The starting design was a 113-residue nanobody modelled against a deazaflavin-dependent oxidoreductase of the nitroreductase family, from Actinomycetes. Every structure and binding effect described here was computed, not measured.

Target sequence: MRWFLSTPRRAQRVGRHLLLLHVVGRRSGRELVFPVAYRDGGDGRLLVLTNSPWRVNLRDRPDIAVTLLGRRLAARAQLVEDPDLVAQVYHSLIEQAGYQRAGRRMGIKINVPRTPTHDELTEAARRDGLALVYLDVESGT

Starting nanobody: DVQLVESGGGLVQPGGSLRLSCAASESIAGVRALAWYRQGPGEQRELVAVILRSGETVYADSVKGRFTISRDNAKNMVYLLMSNLRPEDTAVYYCNRLRYEPWGQGTQVTVSS

The predicted pose of the binder on its target:
Amino acid sequence: MRWFLSTPRRAQRVGRHLLLLHVVGRRSGRELVFPVAYRDGGDGRLLVLTNSPWRVNLRDRPDIAVTLLGRRLAARAQLVEDPDLVAQVYHSLIEQAGYQRAGRRMGIKINVPRTPTHDELTEAARRDGLALVYLDVESGT
Amino acid sequence: DVQLVESGGGLVQPGGSLRLSCAASESIAGVRALAWYRQGPGEQRELVAVILRSGETVYADSVKGRFTISRDNAKNMVYLLMSNLRPEDTAVYYCNRLRYEPWGQGTQVTVSS
């Protein structure tokens, strides 16, 4: 599945909780534009959870743009792909939401009746290519 | 751990103005994005305006030119100046960090002819 792809009517309602990410494709050099869901990253940055292939375009390429409420803003992205670090964040988010609700909120399937352990989340992150993208929408110095 | 408390709502006639206030319990100077949201009767909460630490602002199309978001970091306040109010602006207004949970109680704005 593509990130939050939906019909025009559903996109209109869900789009008020999405932003457009603008990244330059590392092979093509073309600008790629697509919607992503975001959440509070904890330090004033936004956080995007992803396992989609587009994330490779952020490796060592932090300067991007986002569109929020129809306005293009400069941003810096930090891609985190280390499975242990990804697992730490997933564990924290699942604990915060409760394992019963976290799957729907995070776009994952939790198939145990508890918060998965760090080791379980590390293996899932490695297996499924889970990554974090932190967005700093005030990307000036 | 940052508490945000909204105030300043009320009943106003169409075409009128209100200023909403949002008081923070802790410093907001380091908060990179602060926002006002609103939720009308039977509707989902929607993002209305965002102010970045830089002072840059972003608005939903439905309120552009009528609403002004501002922040006063020294007073730990966020404001929403609403002008030329319309009945469709009737909602509970919430101040928060962008996409942060939990939410405050909000402040009711009712625009009624």

Residues are numbered sequentially along each chain, without an antibody numbering scheme. The binder's CDR1 lay near target Gly44 and Asp136, and its CDR2 spanned target Leu69, Arg71, Leu73 and Glu138. CDR3 met target His17, Leu46 and the loop from Tyr38 to Asp40. Each step was made on the working design, meaning the best one so far, and compared with it.

## Step 1: Y100L

Introducing Y100L gave a predicted decline in binding. Tyr100 in CDR3 had rested against target Asp40, and the leucine variant could not be placed with confidence. A purely aliphatic side chain may have been a poorer neighbour for that carboxylate. The substitution was dropped.

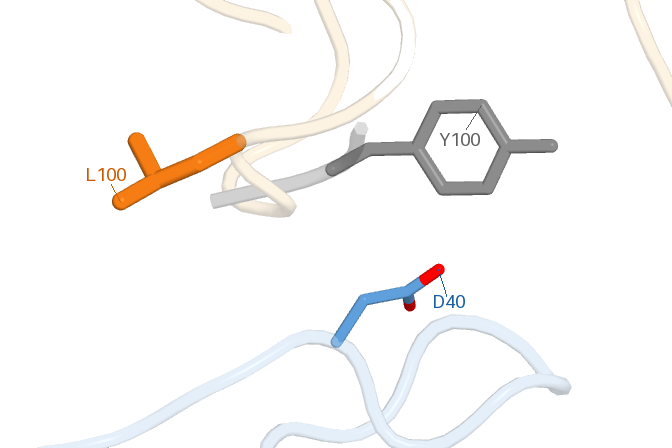
Y100L is laid onto the earlier pose near target Asp40, with the old side chain gray, the new one orange and target residues blue. Only one of the repeated predictions is pictured each time, with dashes for its possible hydrogen bonds; the text follows the consensus of the predictions, so the two can differ.

## Step 2: R32V/R97H

Variant R32V/R97H was predicted to be affinity-lowering. Binder Arg32 had formed a salt bridge with target Asp136, despite lying near the like-charged target Arg45, and binder Arg97 had paired with target Asp40. No reliable pose emerged. Valine and a mostly neutral histidine would hardly replace those charges, though neither could be blamed alone. Both arginines stayed.

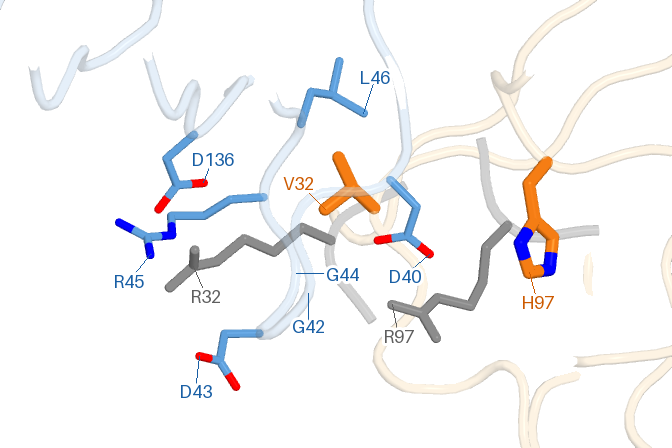
R32V/R97H is shown with target residues including Asp40, Arg45 and Asp136.

## Step 3: S54L/L98E

For S54L/L98E, expected binding was weaker than the working design's. Ser54 in CDR2 had made a backbone hydrogen bond to target Glu138, while Leu98 in CDR3 lay against target Leu46. The variant's placement was uncertain, but a glutamate beside a hydrophobic residue, with target Asp40 nearby, was a plausible liability. Neither was kept.

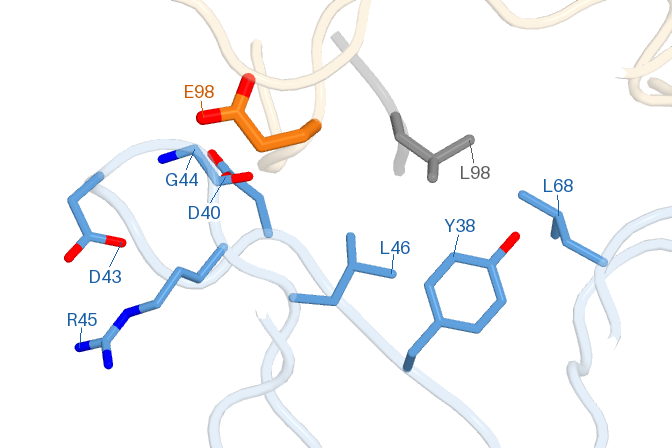
L98E is laid onto the earlier pose near target Tyr38, Asp40 and Leu46.

## Step 4: R97T

Adding R97T was predicted to weaken binding. Threonine is too short and lacks the charge to reproduce binder Arg97's salt bridge with target Asp40. Although the variant had no dependable pose, this lone substitution suggested that the pairing mattered to the starting design. Arg97 remained.

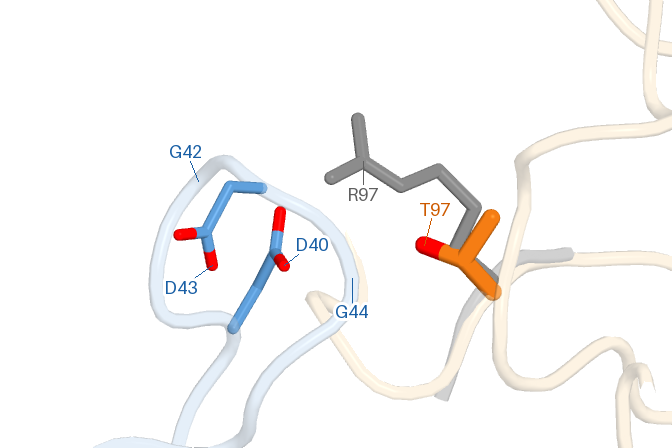
R97T is laid onto the earlier pose beside target Asp40 and Asp43.

## Step 5: R53Q/L98Q

With R53Q/L98Q came a computed decline in binding. Glutamine removed the charge with which Arg53 in CDR2 had paired with target Glu138, and put a polar amide where binder Leu98 had met target Leu46. Either could have contributed, and the complex was too uncertain to separate them. Both were discarded.

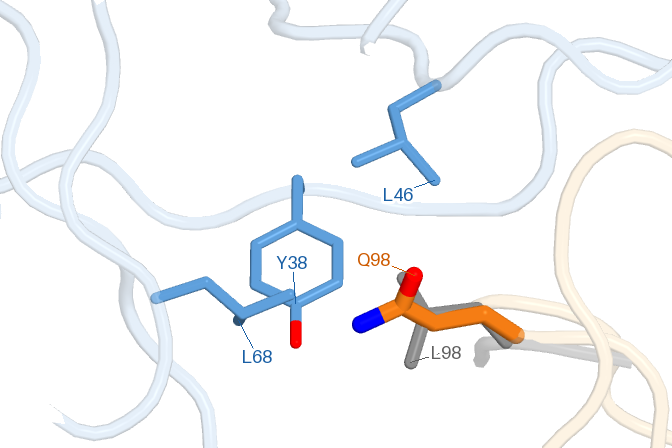
L98Q is laid onto the earlier pose near target Tyr38, Leu46 and Leu68.

## Step 6: E56Q

E56Q came out as roughly affinity-preserving in the prediction. Glu56 in CDR2 had touched target Arg71 and Leu73 and formed a salt bridge with the arginine. Glutamine keeps the shape without the charge, so the bridge may have been dispensable, although the pose was unresolved. The working design was unchanged.

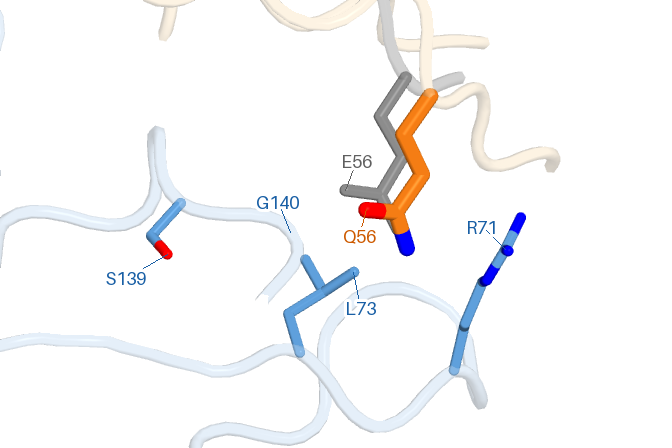
E56Q is shown with target Arg71 and Leu73.

## Step 7: V58F/Y59L

The V58F/Y59L variant was expected to bind more weakly than the working design. Val58 in CDR2 had nestled against target Leu69, Arg71 and Leu73, whereas its neighbour Tyr59 only grazed Leu69. Phenylalanine might have crowded the site, but a paired change with no trustworthy pose could not establish that. Neither went forward.

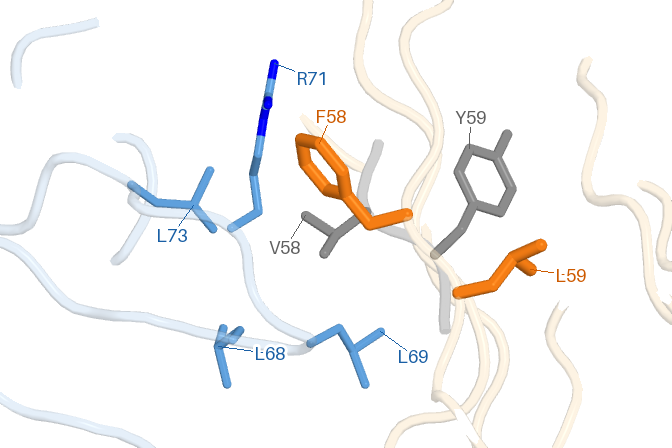
V58F/Y59L is shown with target Leu68, Leu69, Arg71 and Leu73.

## Step 8: R53Y/S54L

Adding R53Y/S54L made little difference to predicted binding. Both binder residues had made backbone hydrogen bonds to target Glu138, which need no particular side chain, but tyrosine could not retain Arg53's salt bridge. The variant's position was unclear. Its tolerance hinted, without proof, that the Leu98 substitutions had caused the declines in steps 3 and 5. The pair was not adopted.

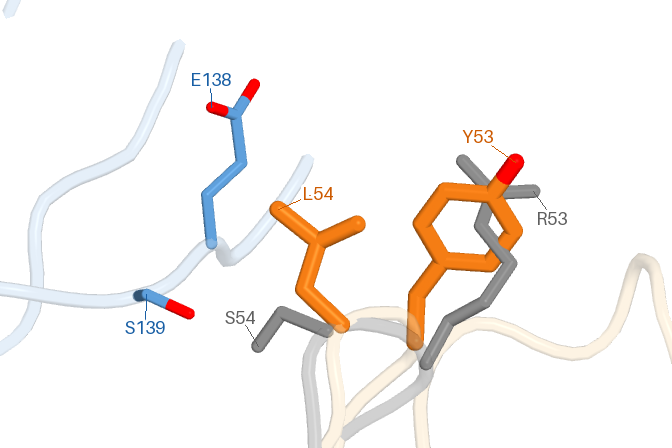
R53Y/S54L is shown beside target Glu138 and Ser139.

## Step 9: A33L

Introducing A33L produced a large improvement in predicted binding. Ala33 in CDR1 had made no consistent contact, whereas leucine reached target Leu46 and Val137, both in strands. The longer side chain probably filled a gap over this hydrophobic surface. The gain came even though binder Arg53 lost its salt bridge with target Glu138 and binder Tyr100 eased away from target Asp40. This became the working design.

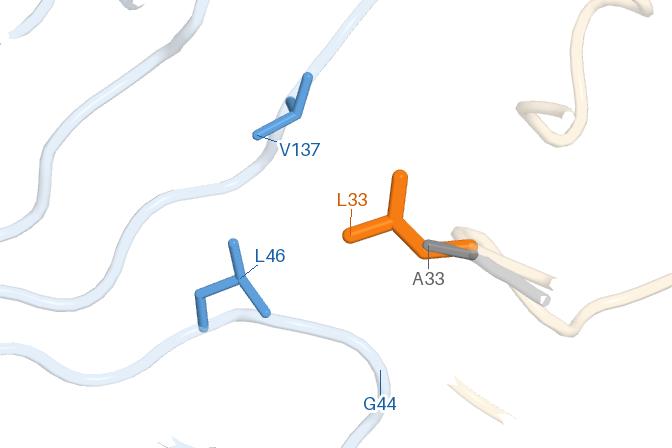
A33L is shown with target Gly44, Leu46 and Val137.

## Step 10: V58A

Variant V58A was computed to be strongly affinity-lowering. Alanine lacks the branched methyl groups with which binder Val58 had met target Leu69, Arg71 and Leu73, and no convincing pose was found. The likeliest explanation was lost hydrophobic packing. Val58 was retained.

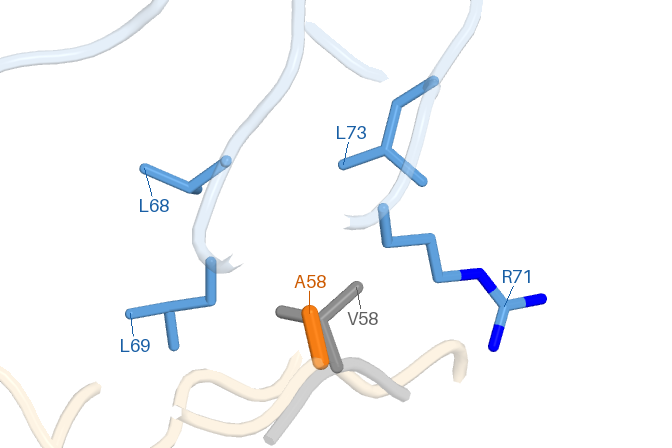
V58A is shown with target Leu68, Leu69, Arg71 and Leu73.

## Step 11: R99S

For R99S, expected binding was stronger than the working design's. Arg99 in CDR3 had touched target His17, Tyr38 and Arg39, hydrogen bonding to His17 and the Tyr38 backbone. Serine gave up those bonds and sat against Tyr38, Arg39 and Asp40, while binder Ser54 lost a hydrogen bond to target Ser139. A small residue may have fitted this loop better, and it also removed a positive charge near target Arg39. R99S joined A33L in the working design.

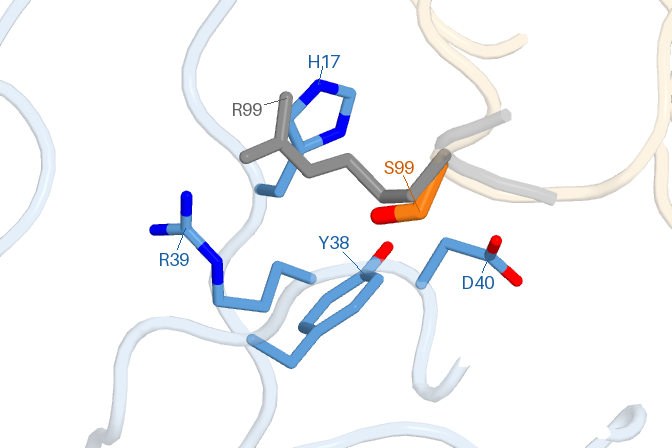
R99S is shown with target His17, Tyr38, Arg39 and Asp40.

## Step 12: L98Q/Y100L

Adding L98Q/Y100L made modelled binding much weaker. Binder Leu98 had been lying against target Tyr38 and Leu46, while binder Tyr100 only brushed target Asp40. The variant could not be positioned reliably. Losing the hydrophobic contact was a reasonable suspect, but Y100L had also been unfavourable alone in step 1. Both were set aside.

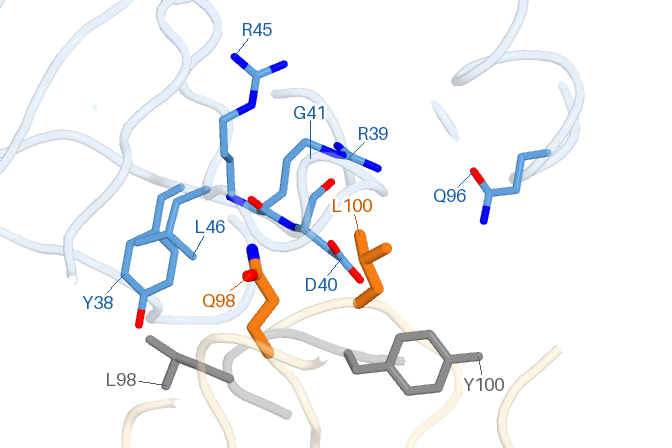
L98Q/Y100L is shown with target residues including Tyr38, Asp40 and Leu46.

## Step 13: E56I/S99A

Introducing E56I/S99A brought a predicted improvement in binding. Binder Ile56 still leaned on target Arg71, without the salt bridge, and binder Ala99 kept serine's contacts with target Tyr38, Arg39 and Asp40. Elsewhere, framework Tyr37 of the binder gained a hydrogen bond to target His17, and binder Val58 reached target Leu68. The interface may have settled more snugly, but neither substitution could be credited alone. Both were carried forward.

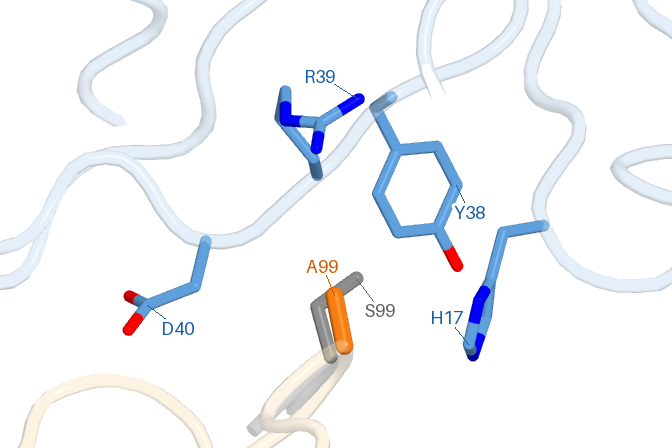
S99A is shown with target His17, Tyr38, Arg39 and Asp40.

## Step 14: Y59D

Y59D was predicted to be about affinity-preserving. Like the tyrosine before it, binder Asp59 made only glancing contact with target Leu69. Such a peripheral position apparently tolerated a large change in size and charge. Tyr59 stayed.

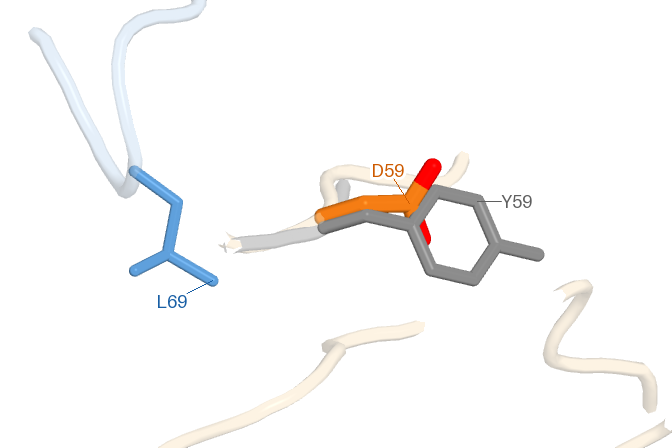
Y59D is shown beside target Leu69.

## Step 15: A99Q

For A99Q, expected binding was far weaker than the working design's. Where binder Ala99 had simply rested on the target loop, glutamine formed hydrogen bonds with target His17 and the backbones of Tyr38 and Asp40. However, binder Tyr37 lost its own bond to His17. Both long residues seen at position 99, arginine and glutamine, reached His17 and fared worse than small ones, suggesting that their hydrogen bonds did not repay the added bulk. Ala99 was kept.

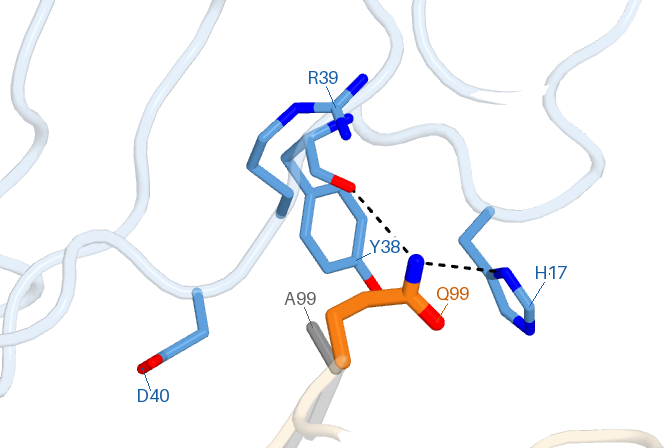
A99Q is shown with target His17, Tyr38, Arg39 and Asp40.

## The final design

The best design was that of step 13, carrying A33L/E56I/R99A relative to the start. It was predicted to bind far better than the starting nanobody, and its interface was modelled with confidence.

Final nanobody: DVQLVESGGGLVQPGGSLRLSCAASESIAGVRLLAWYRQGPGEQRELVAVILRSGITVYADSVKGRFTISRDNAKNMVYLLMSNLRPEDTAVYYCNRLAYEPWGQGTQVTVSS

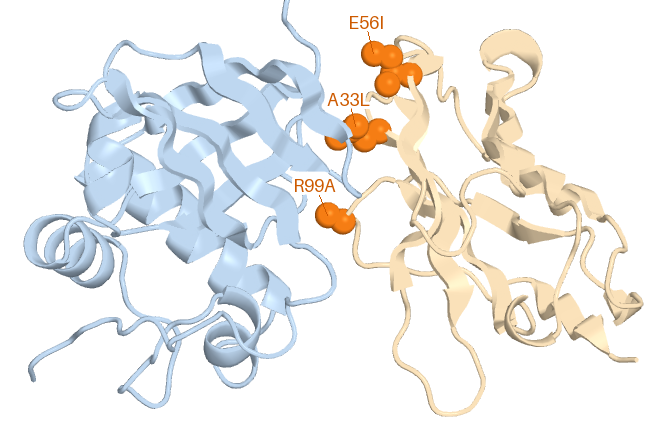
The final complex is shown with the target pale blue, the binder pale orange and the side chains that differ from the start as orange spheres.

For this target, the predictions favoured hydrophobic packing at the heart of the interface: binder Leu33 on target Leu46, Leu98 on target Tyr38 and Leu46, and Val58 on target Leu68, Leu69 and Arg71. They favoured a small residue at binder position 99, against the Tyr38 to Asp40 loop, with binder Tyr37 bonding to target His17. Binder position 56 accepted a neutral side chain beside target Arg71, and positions 53, 54 and 59 appeared tolerant.

The final model also held salt bridges from binder Arg32 to target Asp136 and from binder Glu101 to target Arg105, neither tested in isolation. The predictions argued against shrinking binder Val58, placing a long side chain at 99 or, on the starting design, swapping Arg97 for threonine or Tyr100 for leucine. Polar replacements for Leu98 also looked unfavourable, though they were only ever tried alongside another substitution.